User: The target is a type II toxin-antitoxin system antitoxin SocA domain-containing protein from Gammaproteobacteria.

Target sequence: METKISNFIKYLLKNYPYKSELSASRLTKMLYLADWKSAIEESKQLTDAEWHFNHYGPYVDDFIKIAKDDSDIKVYSTQTMFGGHKQQVELRSDFNRDIELEKMRRKYLIL

Starting minibinder: MSDEEREIRLFVAMLLEDDDPDDFASTLKFLANYVGSKNDPSSFEVVLEVLQDAIKKNPEYASVVRMLAEDSSPNENLKKLLEALLEFIDKQ

Co-folded model of the target and the binder:
């Protein structure tokens, strides 16, 4: 099931320079920055995400579920350099489609 | 301060917000690539200043810098950033 959020995730997964660093936490922060910049400049979010905050920063309920529900995305747990665990997010190896984002929306992705 | 410098400072601050050590390591890698792609000394200095401030506020970040410098074969952009941060850390 594709959503605005899952399409944004796939765009980042395709274009991010350090693909091994794309944890769910990192992707959430990149989405927040894009929505924040869009809201500032155009008075509306880039996506339909509903943002919440806790002591770990911004988050979207069901972010992992949204990613897992997209058939082009895989999510798995892995160990980190400092002994923790992270949810790594990747494109499935058979993904080869171009991801359509409006050209104006792409300017909010700091890559 | 220029508008571009202000935007970079805000952007970097937002990336750093609530970073745990693994998040901070990932942020360093991202920022090294960001400043390397711009090939702009003023952007490098702004990023460096924000990172230095973050390390002052969160001393545990110094350990992340040291571990990345010791444990990896960093590319040239990351190596340059880590060396500058280590110089700052060693003076603290």
């Amino acid at each position: 099931m594709e959503t605005k959020i899952s399409n944004f995730i796939k765009y980042l997964l395709k274009n991010y320079p350090y693909k091994s660093e794309l944890s769910a936490s990192r992707l959430t922060k990149m989405l927040y920055l894009a929505d924040w910049k869009s809201a500032i400049e155009e008075s509306k979010q880039l996506t339909d995400a509903e943002w919440h905050f806790n002591h770990y920063g911004p988050y979207v309920d069901d972010f992992i579920k949204i990613a897992k529900d997209d058939s082009d995305i895989k999510v798995y747990s892995t160990q980190t350099m400092f002994g923790g665990h992270k949810q790594q997010v990747e494109l499935r190896s058979d993904f080869n489609r171009d991801i359509e984002l409006e050209k104006m929306r792409r300017k909010y992705l700091i890559l | 301060m220029s508008d571009e410098e202000r935007e970079i400072r805000l952007f970097v601050a937002m990336l750093l917000e609530d970073d745990d050590p693994d998040d901070f390591a990932s942020t360093l890698k991202f920022l090294a690539n960001y400043v390397g792609s711009k090939n702009d000394p003023s952007s490098f200095e702004v990023v460096l200043e924000v990172l230095q401030d973050a390390i002052k506020k969160n001393p545990e970040y110094a350990s992340v810098v040291r571990m990345l410098a010791e444990d990896s074969s960093p590319n040239e952009n990351l190596k340059k950033l880590l060396e500058a941060l280590l110089e700052f850390i060693d003076k603290q």

Model: Every structure and outcome discussed here is a model's prediction, not an experimental result.

User: Binder L15, in helix 1, touches target L33 and makes a backbone hydrogen bond to target K29. How does L15R fare against the starting design?

Model: It is predicted to fare far worse, and the model cannot place the binder reliably. Arginine probably suits neither neighbor, bringing charge to a hydrophobic leucine and a positive lysine. The starting design remains the baseline.

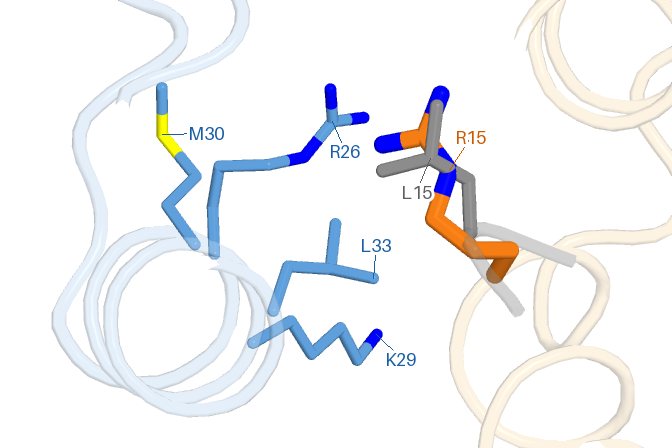
Binder L15R near target R26, K29, M30 and L33, with the old side chain gray, the new one orange and target residues blue. In every panel, a dashed line is a polar contact in that particular model; the discussion ignores those that don't recur across predictions.

User: Binder S26, in helix 2, hydrogen-bonds to target E21 and R26. Would you classify S26G as affinity-enhancing, affinity-reducing or neutral?

Model: Affinity-enhancing, by prediction. Glycine only grazes target Y16, E21 and R26. Elsewhere, binder E7 and F11 reach target W36 and binder F30 reaches target L33, while some contacts lapse, including binder L68 with target M81. Removing the side chain may let the helix settle more comfortably, outweighing the lost hydrogen bonds. S26G joins the baseline.

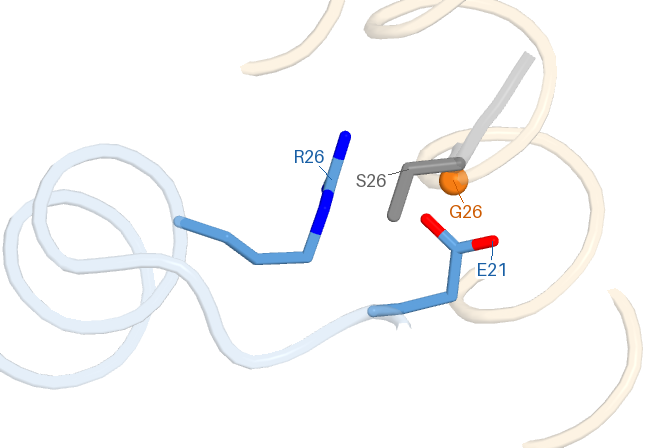
Binder S26G with target E21 and R26.

User: Binder K29, in helix 2, rests against target Y18 and E21 and forms a salt bridge with the latter. Is K29R a help, a hindrance or neither?

Model: A large hindrance in the prediction, so lysine stays. Arginine keeps the salt bridge and the Y18 contact but no longer packs against E21, and binder F30 loses target Y16. Its broader tip may fit poorly despite carrying the same charge.

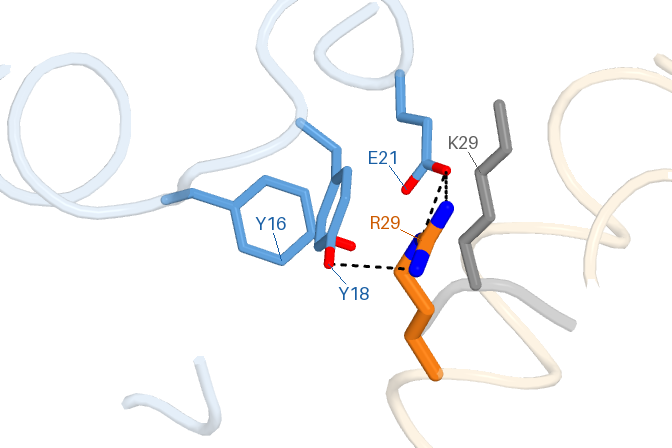
Binder K29R with target Y16, Y18 and E21.

User: Binder L68, in helix 4, has no consistent target contact in this baseline. How does L68R change binding?

Model: It is predicted to erode binding severely, leaving no dependable bound arrangement. Lost contacts cannot explain that. The leucine may support the binder's own fold, which a charged side chain could disturb, and it is retained.

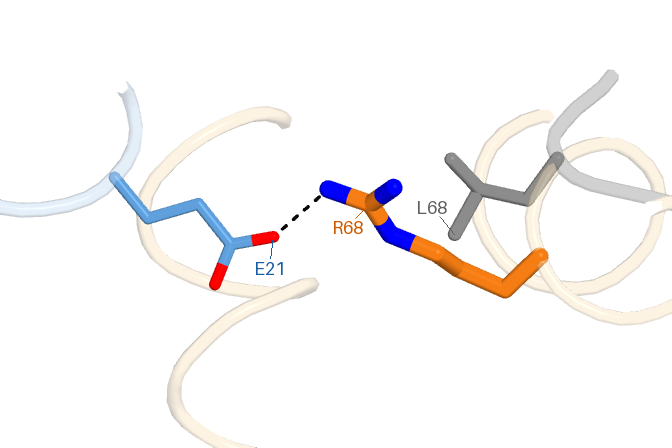
Binder L68R with target E21.

User: Binder P21, in helix 2, lies against target F82. How does P21G compare with the baseline?

Model: It is expected to fare about equally and is not adopted. Glycine hardly reaches F82, while binder L10 gains target W36 and binder D18 gains target Y56. Either the proline contact is worth little or these gains offset it.

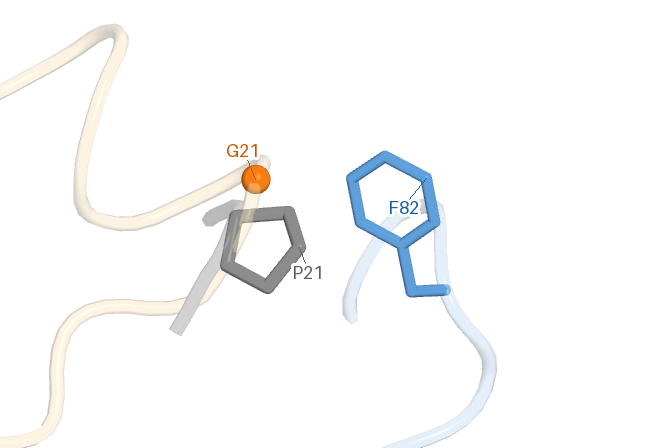
Binder P21G with target F82.

User: Binder N75, in a loop, hydrogen-bonds to target Y18. How would you classify N75S?

Model: As strongly affinity-reducing in the model, so asparagine stays. Serine still bonds to Y18, but binder E7 and F11 lose target W36, and binder F30 loses target L33. The shorter side chain may preserve its bond at the cost of shifting the binder.

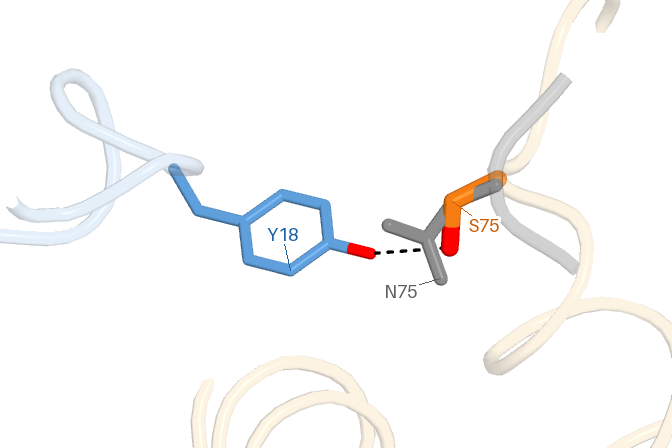
Binder N75S with target Y18.

User: Binder F11, in helix 1, contacts target L33 and W36. What is your verdict on F11Y?

Model: A predicted help. Tyrosine keeps L33 and trades W36 for target I110. Binder L10 takes up W36, binder N33 reaches target Y16, and binder E17 replaces D19 as the salt-bridge partner of target K29. The ring preserves hydrophobic packing, and its hydroxyl may favor a better seating, though it shows no hydrogen bond to the target. The baseline now carries S26G and F11Y.

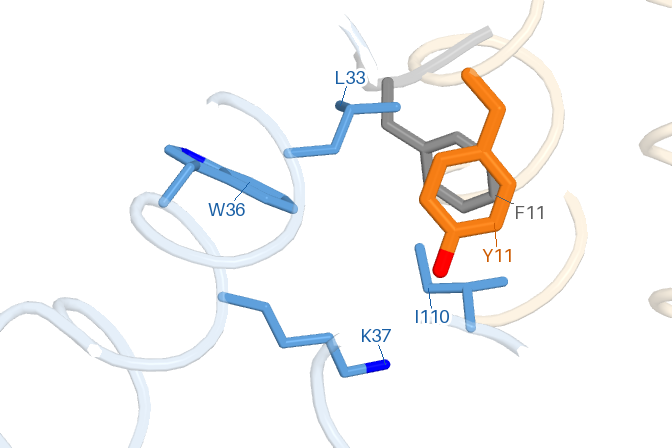
Binder F11Y with target L33, W36, K37 and I110.

User: Binder L10, also in helix 1, leans on target W36. What does L10R do to binding?

Model: It sharply erodes predicted binding and is dropped. Arginine still touches W36, but binder D19 displaces E17 at target K29, and binder N33 loses target Y16. Leucine probably offers the tryptophan a better nonpolar surface.

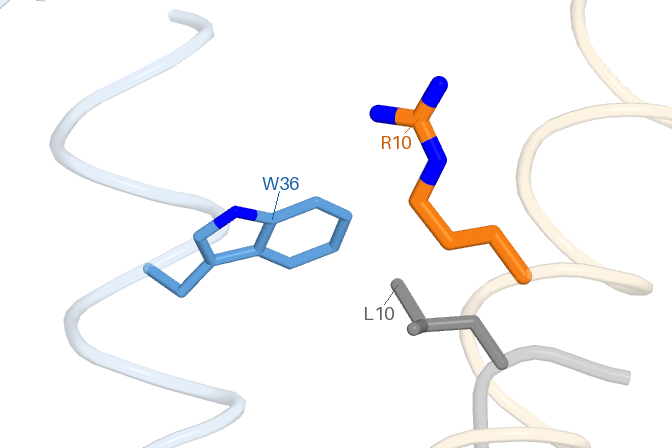
Binder L10R with target W36.

User: Binder T27, in helix 2, hydrogen-bonds to target R26. How does T27D fare?

Model: About the same as the baseline, by prediction, so threonine remains. Aspartate makes a salt bridge with R26, but binder E17 loses its own with target K29, and binder E7 nears the like-charged target E41. These changes may cancel out.

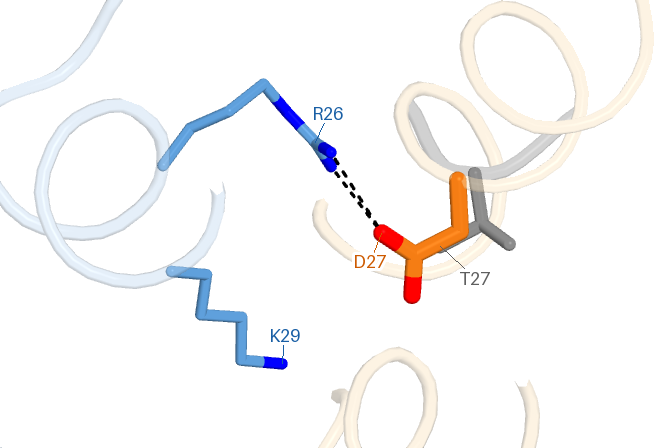
Binder T27D with target R26 and K29.

User: Binder N33, in helix 2, sits against target Y16 and P17. Which class does N33L fall into?

Model: It is computed to be neutral and is not carried forward. Leucine keeps those neighbors and adds target Y18 and L111, while binder N75 loses its hydrogen bond and packing with Y18. The extra hydrophobic contact may merely pay for that loss.

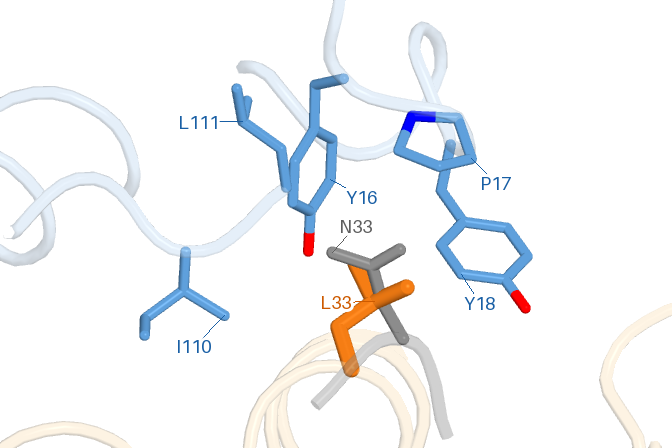
Binder N33L with target Y16, P17, Y18, I110 and L111.

User: Binder G26, in helix 2, only brushes target Y16, E21 and R26. Does G26A help, hinder or do neither?

Model: The model makes it a major hindrance, so glycine stays. Alanine presses against E21 and R26, while binder M14 loses target P58 and binder E17 loses its salt bridge. With serine also ranking below glycine, there seems to be too little room here for even a small side chain.

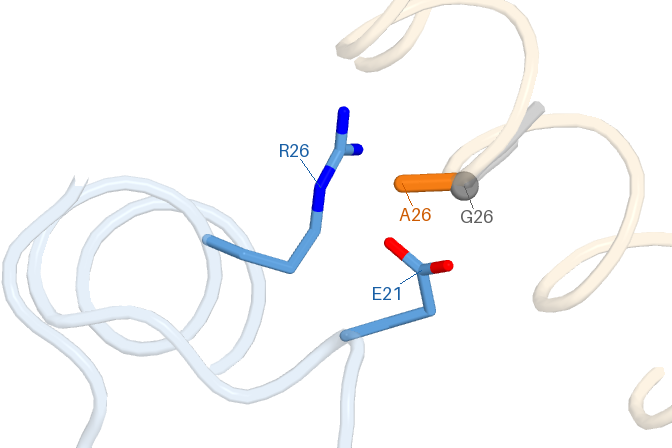
Binder G26A with target E21 and R26.

User: Binder P21 still meets target F82 in helix 2. How does P21N affect binding?

Model: It erodes binding in the prediction, and proline is kept. Asparagine maintains the F82 contact, but binder M14 loses target P58, and binder E17 loses its salt bridge. Since glycine was tolerated on the earlier baseline, the trouble may be a polar amide beside the aromatic ring more than the missing proline.

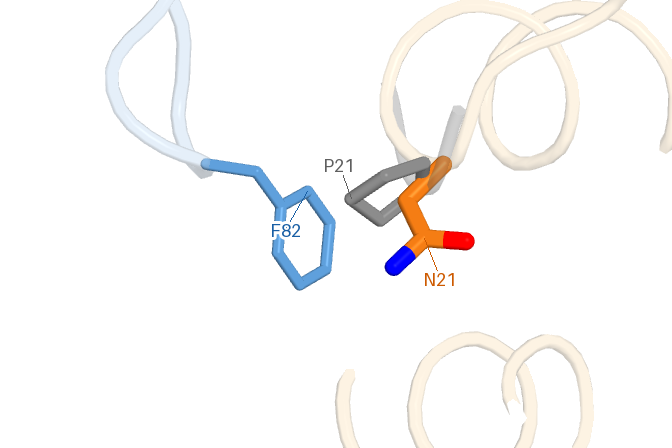
Binder P21N with target F82.

User: Binder F30, in helix 2, packs against target M30 and I110, and its backbone hydrogen-bonds to target Y16. How does F30L measure up?

Model: It is predicted to fare much worse and is set aside. Leucine touches the same residues, but the backbone bond disappears, as does binder E17's salt bridge. A smaller, nonaromatic side chain probably fills this hydrophobic site less well.

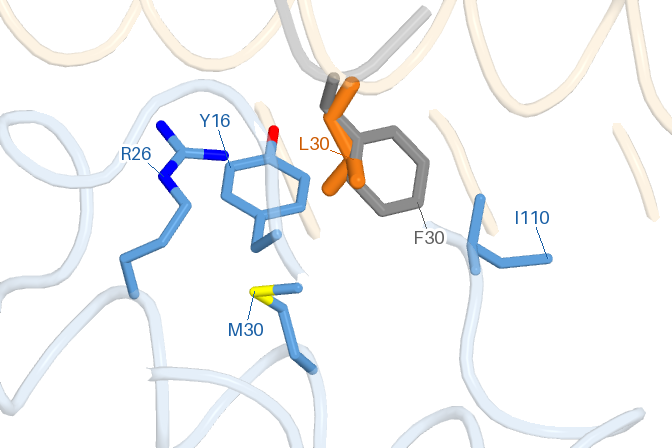
Binder F30L with target Y16, R26, M30 and I110.

User: Returning to binder N33, beside target Y16 and P17, how would you classify N33D?

Model: Strongly affinity-reducing, as modelled, so asparagine remains. Aspartate leaves Y16 and P17 to lie against target Y18 and hydrogen-bond with it. Asparagine and leucine do about equally well here, which suggests that this largely nonpolar patch disfavors the negative charge.

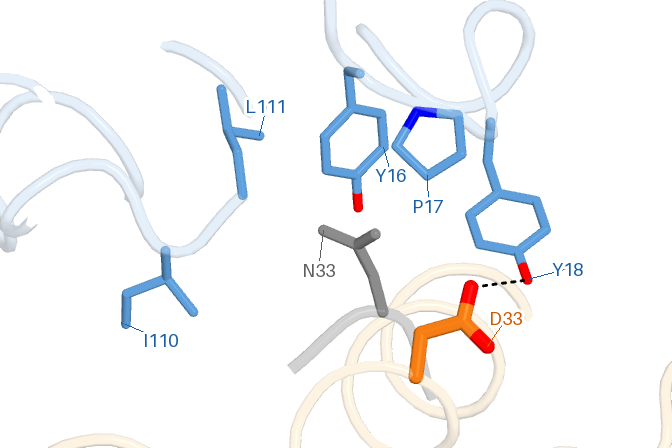
Binder N33D with target Y16, P17, Y18, I110 and L111.

User: Binder E17, in the loop after helix 1, forms a salt bridge with target K29. What is the verdict on E17Y?

Model: A predicted hindrance, so glutamate stays. Tyrosine lies against target H55 and Y56 and hydrogen-bonds to the H55 backbone. Those contacts apparently fail to repay the lost salt bridge and the looser packing of binder N33 and N75 against target Y16 and Y18.

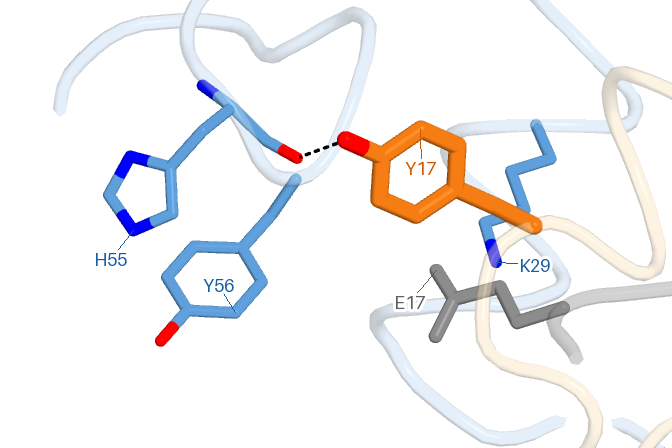
Binder E17Y with target K29, H55 and Y56.

User: Binder F30 has its ring against target M30 and I110 and its backbone bonded to target Y16. How does F30I change binding?

Model: It is expected to erode binding badly, and no reliable complex emerges. Isoleucine branches close to the backbone, which may add strain, but its shared failure with leucine points to a need for phenylalanine's size and flat shape. The baseline is unchanged.

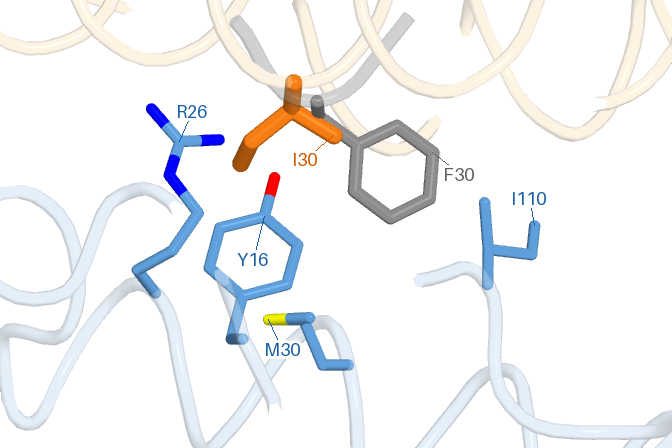
Binder F30I with target Y16, R26, M30 and I110.

User: Binder M14, in helix 1, nestles against target Y32, L33 and P58. How does M14I fare?

Model: About equally, in the prediction, and methionine is kept. Isoleucine holds those contacts and adds target K29, while binder N33 slips from target Y16 and P17. This patch seems to accept either hydrophobic shape.

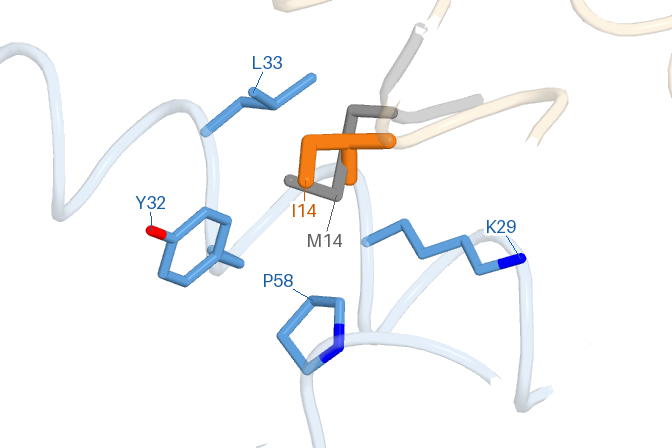
Binder M14I with target K29, Y32, L33 and P58.

User: Binder L15, next along helix 1, now lies against target K29 and L33. Is L15I affinity-enhancing, affinity-reducing or neutral?

Model: It is predicted to be affinity-reducing, so leucine stays. Isoleucine keeps both neighbors and adds a backbone hydrogen bond to K29, and binder D23 gains salt bridges to target R26 and K29. Although binder N33 loses target Y16, the contacts do not readily explain the decline. Alongside the arginine result, it suggests that shape matters here as well as hydrophobicity.

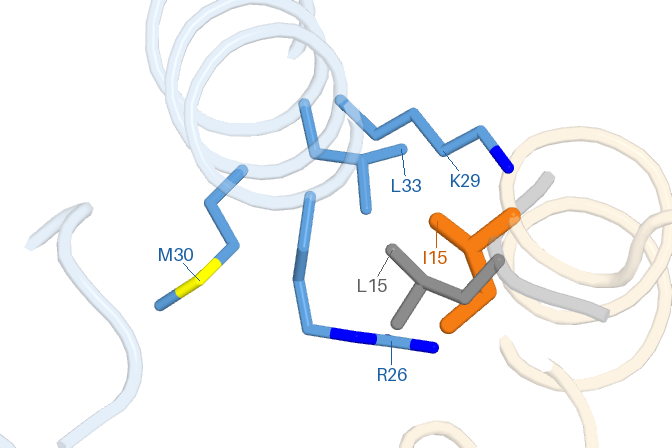
Binder L15I with target R26, K29, M30 and L33.

User: Binder L78, in helix 5, rests on target Y18. Is L78T a help, a hindrance or neither?

Model: A large predicted hindrance, and it is not adopted. Threonine scarcely reaches Y18, and binder N75 stops packing against that ring too. The shorter, more polar side chain probably leaves the tyrosine poorly covered.

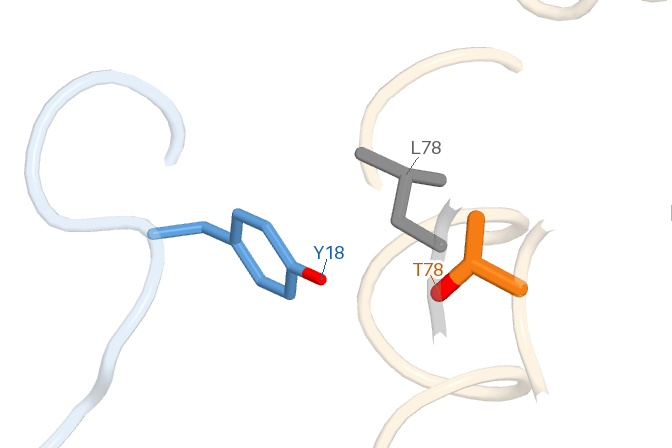
Binder L78T with target Y18.

User: Which design is best overall?

Model: The one carrying S26G and F11Y. It is predicted to bind far better than the start, with a confidently modelled interface.

Final sequence: MSDEEREIRLYVAMLLEDDDPDDFAGTLKFLANYVGSKNDPSSFEVVLEVLQDAIKKNPEYASVVRMLAEDSSPNENLKKLLEALLEFIDKQ

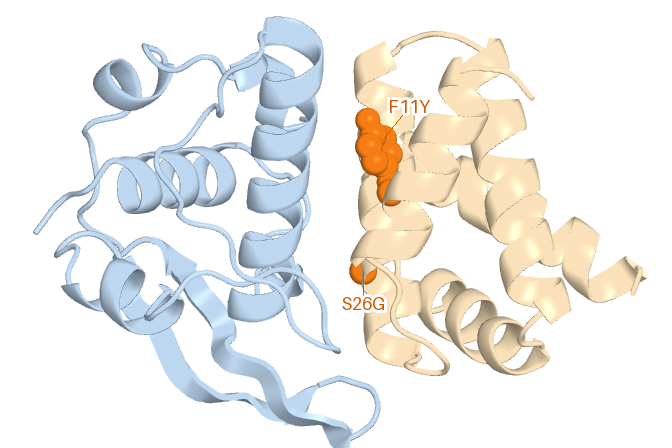
The whole final complex, with the target pale blue, the binder pale orange and side chains that differ from the start as orange spheres.

User: What does this target want from a binder?

Model: The predictions favor well-fitted hydrophobic side chains along helix 1: binder L10 against target W36, binder Y11 against target L33 and I110, methionine or isoleucine at binder position 14, and binder L15 against target K29 and L33. In helix 2, they favor glycine at 26 and phenylalanine at 30, the ring meeting target M30 and I110.

Around target Y18, they favor binder K29, N75 and L78, with the lysine also pairing with target E21. Binder E17 supplies a negative partner for target K29, and binder L68 is best retained, perhaps for the fold. There is some freedom at binder positions 21 (proline or glycine), 27 (threonine or aspartate) and 33 (asparagine or leucine).

The predictions argue against arginine at binder positions 10, 15, 29 and 68, asparagine at 21, a side chain at 26, smaller aliphatic residues at 30 and negative charge at 33. They also disfavor isoleucine at 15, tyrosine at 17 and shorter side chains at 75 and 78. Throughout, fit appears to matter more than simply adding contacts.